The target is a helix-turn-helix type 11 domain-containing protein from Euryarchaeota.

Target sequence: MGWRRQFETREKRINELRVLLKQKLNSGRDYFIQELVNDTDIPRSTVERYLYEYLNEEVEIYYEGPLKKIRYKGHGN

Starting antibody Fv, numbered sequentially along each chain: VH: QVQLVQSGAEVKKPGASVKVSCKAFGYTFTRAVLHWVRQAPGQGLEWVGWIILDSGRTNYAQKFQGRVTMTRDTSISTAYMELSRLRSDDTAVYYCARRYLSSNKEIIWGQGTMVTVSS VL: DIQMTQSPSSVSASVGDRVTIACRASESIGFILNWYQQRPGKAPQLLIYAASNLGSGVPSRFSGSGSGTDFTLTINSLQPEDFATYYCQQRNRDPYTFGGGTKLEIK

This is the structural model for those sequences.
């Protein structure tokens, strides 16, 4: 029962990540995945799975040295 | 039920443009990624690009960059793909394919639009 | 561009057979690979997403496996309705390239 509240619909969590990505990537820098984890309180493995499986059109995940980072794809707003 | 309905077949001469439409029924239009995929007669599938329906952001395969424009009109739940400077090797069935942003379990395809480019 | 190589290009099999179709990427794509079924004259339909997860309404006789560069689609107990062409597609990096297809014919 409590688990259901913590893990509201996948749609809500994906939209939360999309809003956060828009805010952060407008700053002109790429982002560490841990920063998204810290800002959303979503488990890291779940954030990564969502980025790879659901948001891979919008974002690219890449390595800079040992660290996993993200940046926006595509053109327009 | 969710359905994507595409505009009808087109016959074009080389150098012309074509604009294919893809109208959505049943679901909230703007919470999706719409892909365009083409298939030449008797051949395999080729990805053309995508449009994110709520933001209008697009991404095109490099070979189509400069010739393709993907747009949408959210007020009528319709997306468009326009391909310019047509060549005979652009002859293909063009499909729209929608993935709802919160789900990978389902991709809804339009019925396809045959575009024939011949002199 | 990431090249996707499918093998075999065609296969003949009988109802009830187990069929395996391979897909190889020219560089690692992690697990970001889909499988599609296309029946003659129809649009493609999703079978498998993220290498191993069944699409909505897809029968359990279909399964996918692999990561990195080597992937397989397996059809257990082939049915008459499985007569189609199968495509893999990587979605790891633009352009989202498809394999060349595997035509499955029933003996």
């Amino acid at each position: 029962m409590g688990w259901r509240r913590q893990f509201e619909t996948r749609e809500k969590r994906i939209n939360e990540l999309r809003v956060l990505l828009k805010q952060k990537l407008n700053s002109g820098r790429d982002y560490f995945i841990q920063e998204l984890v810290n800002d959303t309180d979503i488990p890291r493995s779940t954030v990564e799975r969502y980025l790879y499986e659901y948001l891979n059109e919008e974002v690219e995940i890449y390595y800079e040295g040992p660290l996993k980072k993200i940046r926006y794809k595509g053109h327009g707003n | 039920q969710v359905q994507l309905v595409q505009s009808g077949a087109e016959v074009k001469k080389p150098g012309a443009s074509v604009k294919v439409s893809c109208k959505a029924f049943g679901y909230t239009f703007t919470r999706a990624v719409l892909h365009w995929v083409r298939q030449a007669p008797g051949q395999g599938l080729e990805w053309v690009g995508w449009i994110i329906l709520d933001s209008g952001r697009t991404n095109y395969a490099q070979k189509f960059q400069g010739r393709v424009t993907m747009t949408r009109d959210t007020s009528i739940s319709t997306a468009y793909m326009e391909l310019s400077r047509l060549r005979s090797d652009d002859t293909a069935v063009y499909y729209c394919a929608r993935r709802y942003l919160s789900s990978n379990k389902e991709i809804i395809w339009g019925q396809g639009t045959m575009v024939t480019v011949s002199s | 561009d990431i090249q996707m190589t499918q093998s075999p290009s065609s296969v003949s099999a009988s109802v009830g057979d187990r069929v395996t179709i391979a897909c190889r990427a020219s560089e690692s794509i992690g697990f970001i690979l889909n499988w599609y079924q296309q029946r003659p004259g129809k649009a493609p339909q999703l079978l498998i997403y993220a290498a191993s997860n069944l699409g909505s309404g897809v029968p359990s006789r279909f399964s996918g496996s692999g990561s990195g560069t080597d992937f397989t689609l397996t059809i257990n107990s082939l049915q008459p309705e499985d007569f189609a062409t199968y495509y893999c597609q990587q979605r790891n990096r633009d352009p989202y390239t498809f394999g060349g297809g595997t035509k499955l014919e029933i003996k």

All structures and binding outcomes here are computational estimates, and none has been measured.

## Mutant 1: heavy-chain R57S

With the starting antibody as the template, what does heavy-chain R57S in CDR-H2 do?

Result: Predicted binding is much weaker. The arginine lies against target Y72, H75 and G76 and hydrogen-bonds to the backbone of target K73, G74 and G76. Serine is probably too short to span this stretch, though the mutant cannot be placed reliably on the target.

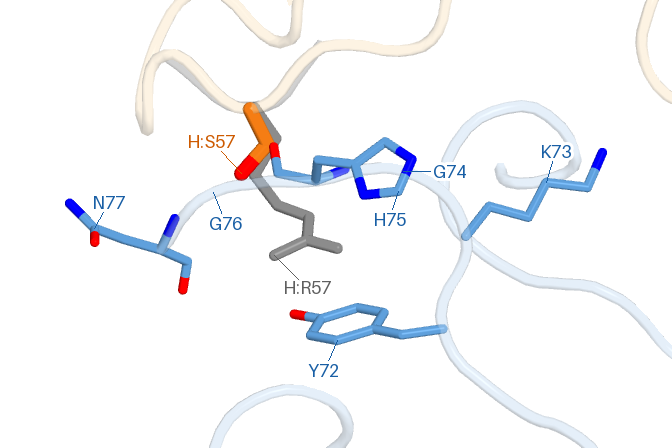
Heavy-chain R57S is overlaid on the template pose, with the old side chain gray, the new one orange and target Y72 through N77 blue. Each close-up shows one of several predicted models, with close polar atoms joined by dashes; a bond that most other predictions lack is treated as absent in the text.

## Mutant 2: light-chain R91S

How does the antibody respond to light-chain R91S, which shortens an arginine in CDR-L3?

Result: Predicted affinity decreases sharply. In the template, this arginine forms a salt bridge with target E57, and its backbone hydrogen-bonds to target N56. No dependable complex emerges with serine. Since serine has the same backbone groups, the missing charge pair is the likelier cause.

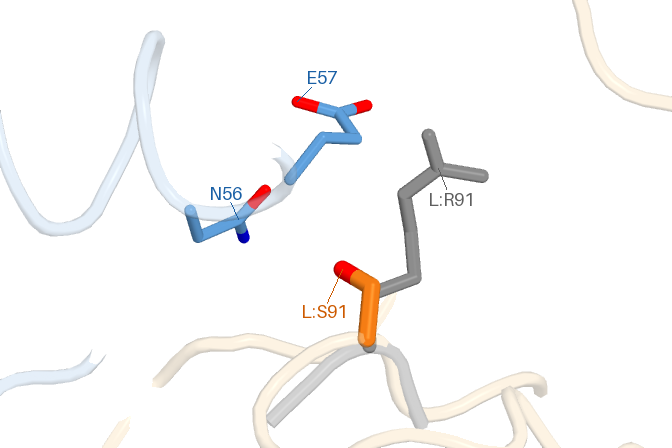
Light-chain R91S is overlaid on the template pose beside target N56 and E57.

## Mutant 3: light-chain G30R

What happens when light-chain G30R puts a long, positive side chain into CDR-L1?

Result: Predicted binding is much stronger. Glycine has no consistent contact with the target, whereas arginine rests against target Y52. Its long stem and flat, charged tip both suit an aromatic ring, so the added contact plausibly explains the gain. This mutant becomes the template.

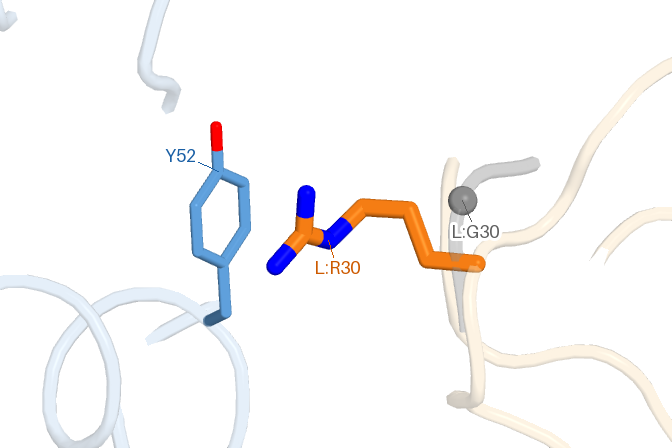
Light-chain G30R is shown with target Y52.

## Mutant 4: heavy-chain S103D

What follows from adding a negative charge to CDR-H3 with heavy-chain S103D?

Result: There is a large decrease in predicted affinity. The serine only grazes target Y54, and the mutant's position on the target is uncertain, so the contacts do not explain the loss. One possibility is that aspartate is repelled by the acidic residues at this site.

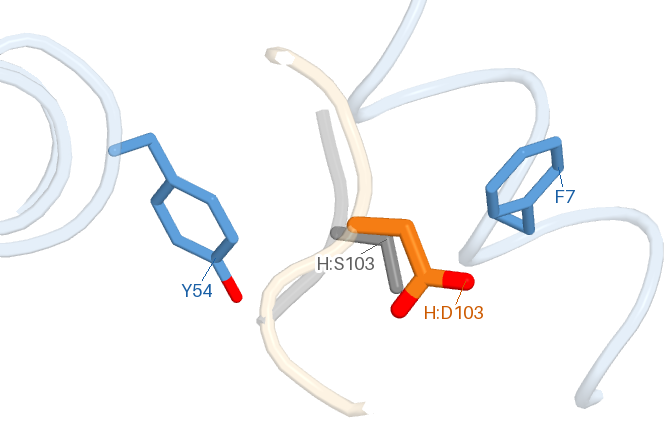
Heavy-chain S103D is overlaid on the template pose near target F7 and Y54.

## Mutant 5: heavy-chain V33I

Heavy-chain V33I enlarges a CDR-H1 side chain by one carbon. What is the effect?

Result: Predicted binding is far weaker. Valine sits against target E57, but isoleucine only brushes target N56, and the antibody shifts. Heavy-chain H35 loses its hydrogen bond and packing with target E57, and heavy-chain W50 loses contact with target K73. The space seems too tight for the extra bulk.

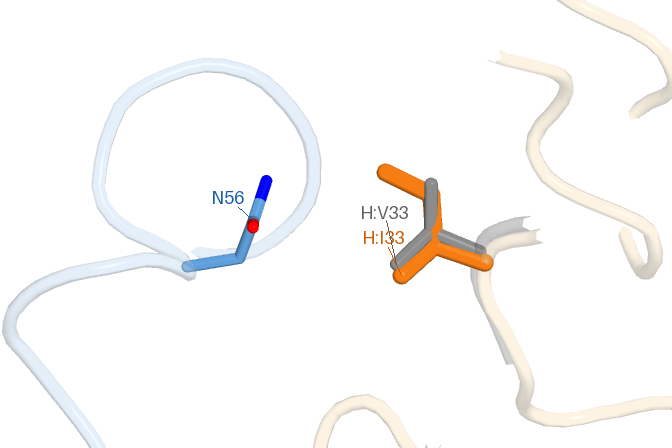
Heavy-chain V33I is shown near target N56, with the template overlaid on the mutant's pose.

## Mutant 6: heavy-chain R57L

How does a hydrophobic side chain compare with arginine in heavy-chain R57L?

Result: Predicted affinity decreases greatly, and no reliable bound arrangement is found. Leucine could in principle pack against target Y72 or H75, but its side chain cannot donate hydrogen bonds. Arginine's bonds to the backbone of target K73, G74 and G76 therefore probably matter alongside its reach.

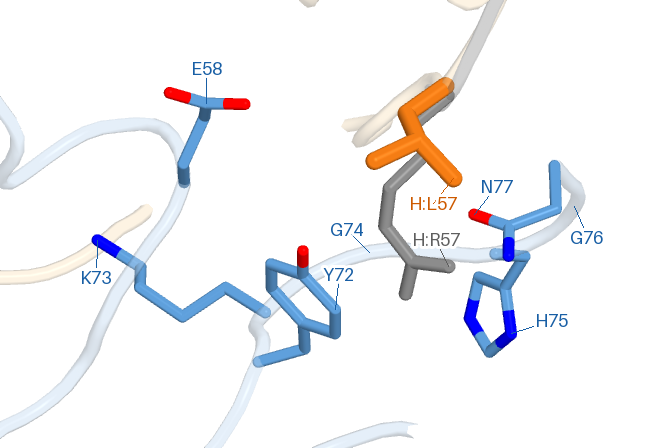
Heavy-chain R57L is overlaid on the template pose with target E58 and Y72 through N77.

## Mutant 7: light-chain D94T

What does removing a negative charge from CDR-L3 with light-chain D94T do?

Result: The change makes predicted binding much weaker. In the current template, the aspartate forms a salt bridge with target K73. The mutant's contacts are uncertain, but neutral threonine cannot supply that pairing. Although the site is rich in glutamates, this spot appears to call for an acidic partner.

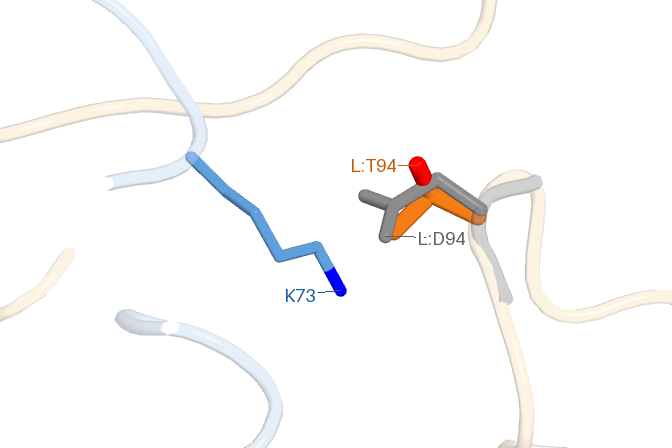
Light-chain D94T is overlaid on the template pose next to target K73.

## Mutant 8: heavy-chain N104L

Heavy-chain N104L swaps a polar CDR-H3 residue for a nonpolar one of similar size. How does it fare?

Result: Predicted affinity increases. Asparagine hydrogen-bonds to the backbone of target E53 and touches target Y54. Leucine gives up the bond and packs against both residues. The tyrosine ring and the glutamate's carbon stem offer nonpolar surface, and covering it may outweigh the lost bond. The change joins light-chain G30R in the template.

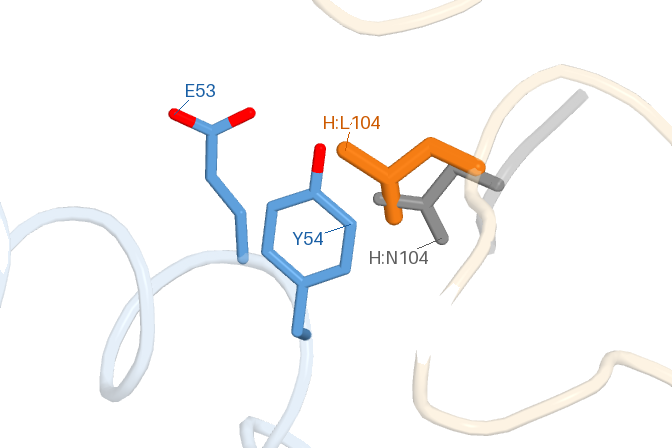
Heavy-chain N104L is shown with target E53 and Y54.

## Mutant 9: heavy-chain L104V

What if heavy-chain L104V places a smaller hydrophobic residue at that position?

Result: Predicted binding is much weaker. Valine keeps leucine's contact with target Y54 but not with target E53. Light-chain I32 also loses its packing against target Y52, and light-chain R91 loses its backbone hydrogen bond to target N56. The shorter side chain seems to unsettle the neighboring chain as well, and the template keeps leucine.

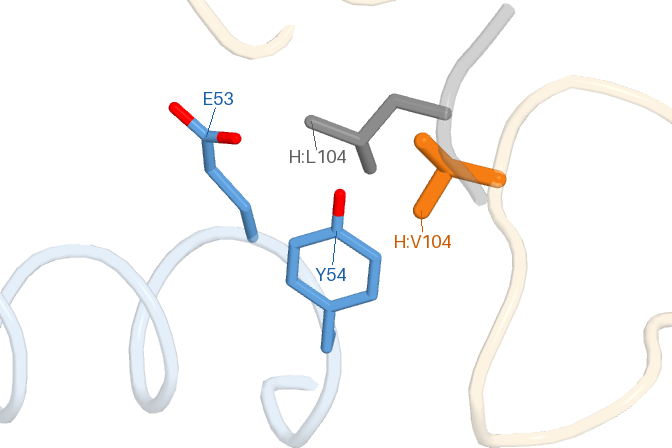
Heavy-chain L104V appears beside target E53 and Y54.

## Mutant 10: heavy-chain V33D

How does heavy-chain V33D, which brings an acid into CDR-H1, affect the complex?

Result: Predicted affinity decreases steeply, with no trustworthy placement of the antibody. Valine lies against target E57, so aspartate would probably bring two negative charges together. Taken with heavy-chain V33I, this suggests that the position needs a side chain that is both compact and nonpolar.

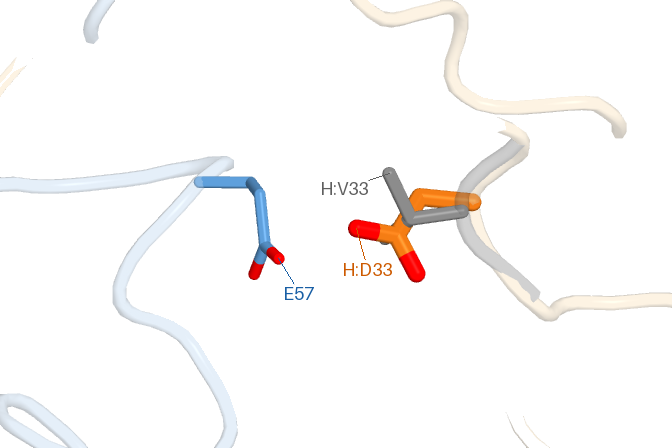
Heavy-chain V33D is overlaid on the template pose beside target E57.

## Mutant 11: light-chain I32L

Light-chain I32L moves the branch point of a CDR-L1 side chain. What comes of it?

Result: Predicted binding is stronger. Isoleucine packs against target Y52, while leucine packs against target E53. The two side chains match in size and are similarly hydrophobic, so a better fit of shape is the likely reason. Light-chain R30 still covers target Y52. The template takes up this change too.

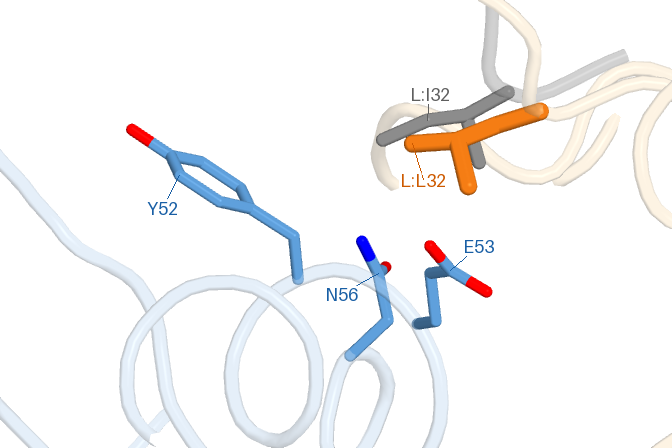
Light-chain I32L is shown with target Y52, E53 and N56.

## Mutant 12: heavy-chain L104V

With light-chain L32 now in place, what does heavy-chain L104V do?

Result: Predicted affinity decreases, though less severely than before. Valine again touches target Y54 and gives up target E53, but this time no contacts are lost elsewhere, which may explain the smaller penalty. Leucine's extra reach appears useful in both backgrounds, and it stays.

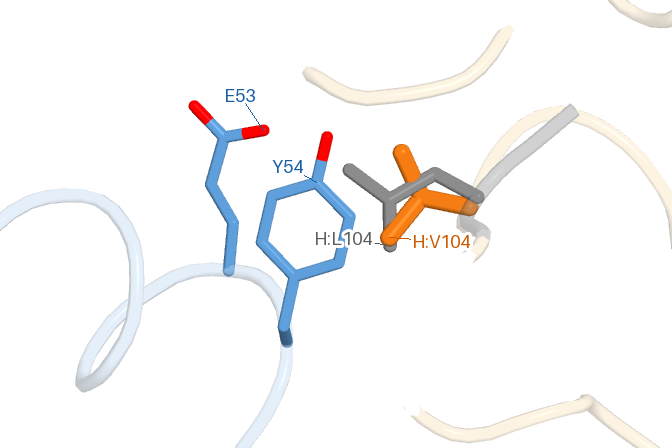
Heavy-chain L104V is drawn with target E53 and Y54.

## Mutant 13: heavy-chain R57A

What happens when heavy-chain R57A trims the CDR-H2 arginine to a methyl group?

Result: Predicted binding is far weaker. Alanine still touches target Y72, but the packing with target H75 and G76 and the hydrogen bonds to the backbone of target K73 and G74 disappear. Heavy-chain W50 trades target K73 for G74, heavy-chain N59 loses target G74, and light-chain Y96 stops packing against target E57. The arginine thus seems to hold surrounding contacts in register.

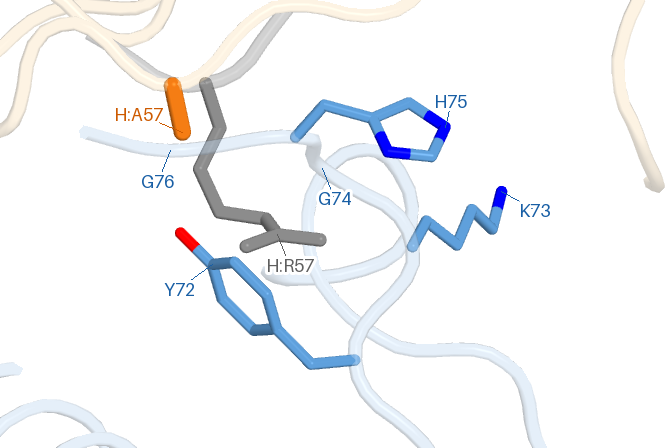
Heavy-chain R57A is shown with target Y72 through G76.

## Mutant 14: heavy-chain Y100F

What is the effect of removing a hydroxyl group from CDR-H3 with heavy-chain Y100F?

Result: Predicted affinity is essentially unchanged. The tyrosine touches and hydrogen-bonds to target E11 in the starting antibody, but it has no consistent target contact in the current template, and neither does phenylalanine. The hydroxyl apparently contributes little here. The template keeps tyrosine.

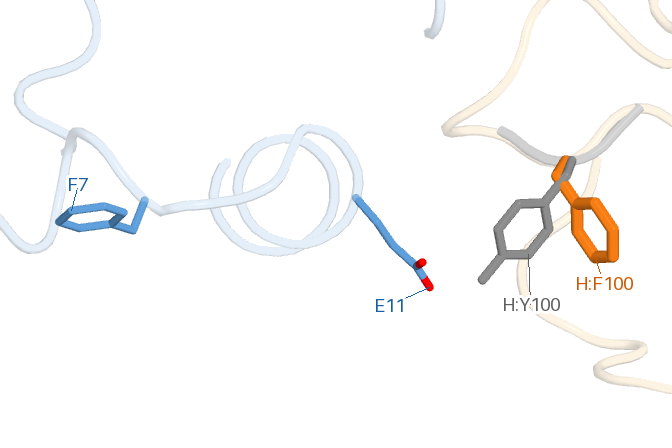
Heavy-chain Y100F appears with target F7 and E11.

## Mutant 15: heavy-chain R57I

How does heavy-chain R57I, with a side chain that branches close to the backbone, compare with the template?

Result: Its predicted binding is much weaker, and its bound position is unresolved. Like serine, leucine and alanine, isoleucine lacks the long arm tipped with hydrogen-bond donors that reaches the backbone of target K73 and G74. That shared lack could explain all these losses.

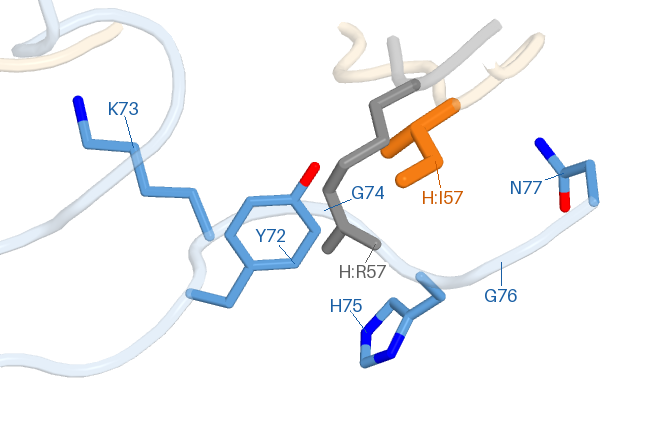
Heavy-chain R57I is drawn with target Y72 through N77.

## Mutant 16: heavy-chain R99F

What does exchanging a CDR-H3 charge for an aromatic ring do in heavy-chain R99F?

Result: Predicted affinity decreases sharply. The arginine forms a salt bridge with target E57 and hydrogen-bonds to the backbone of target Y54. A phenylalanine side chain can do neither, which probably accounts for the loss, although the mutant yields no reliable complex to inspect.

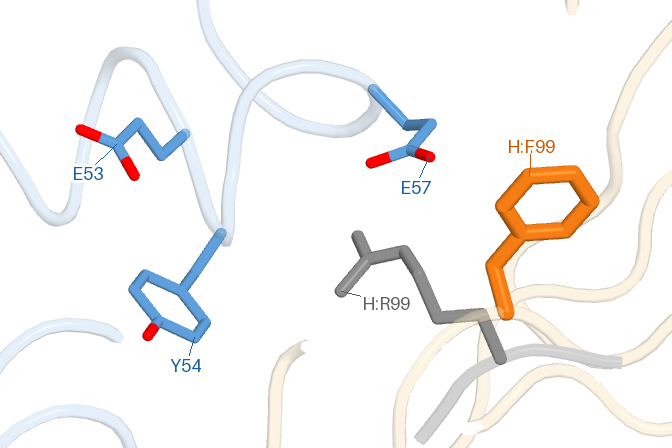
Heavy-chain R99F is overlaid on the template pose with target E53, Y54 and E57.

## What the predictions favor

The best design carries light-chain G30R, heavy-chain N104L and light-chain I32L, and its predicted binding is much stronger than that of the starting antibody.

Final sequence: VH: QVQLVQSGAEVKKPGASVKVSCKAFGYTFTRAVLHWVRQAPGQGLEWVGWIILDSGRTNYAQKFQGRVTMTRDTSISTAYMELSRLRSDDTAVYYCARRYLSSLKEIIWGQGTMVTVSS VL: DIQMTQSPSSVSASVGDRVTIACRASESIRFLLNWYQQRPGKAPQLLIYAASNLGSGVPSRFSGSGSGTDFTLTINSLQPEDFATYYCQQRNRDPYTFGGGTKLEIK

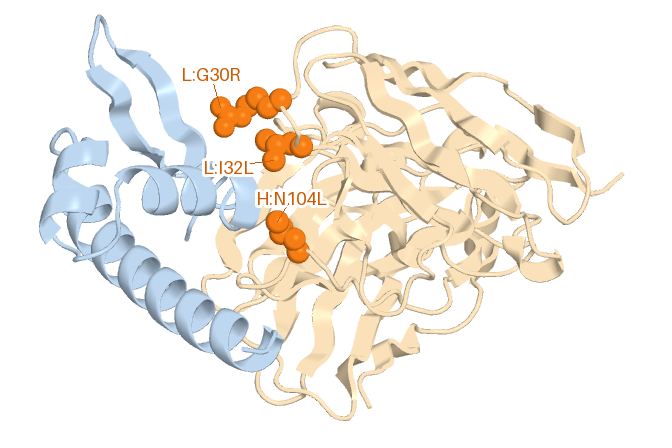
The final complex shows the target in pale blue and the antibody in pale orange, with the changed side chains as orange spheres.

The predictions favor a binder built around target E57. Heavy-chain R99 and light-chain R91 supply positive charges, heavy-chain H35 adds a hydrogen bond, and compact, nonpolar heavy-chain V33 fits alongside. A second anchor lies at target Y72 through G76, where heavy-chain R57 provides length and hydrogen-bond donors, and acidic light-chain D94 pairs with target K73.

The gains in predicted affinity come with packing against target Y52, E53 and Y54. This patch favors arginine at light-chain position 30 and leucine at both light-chain position 32 and heavy-chain position 104.

The predictions argue against replacing the anchoring arginines, neutralizing light-chain D94, enlarging heavy-chain V33, shortening heavy-chain L104, or placing an acid at heavy-chain position 33 or 103.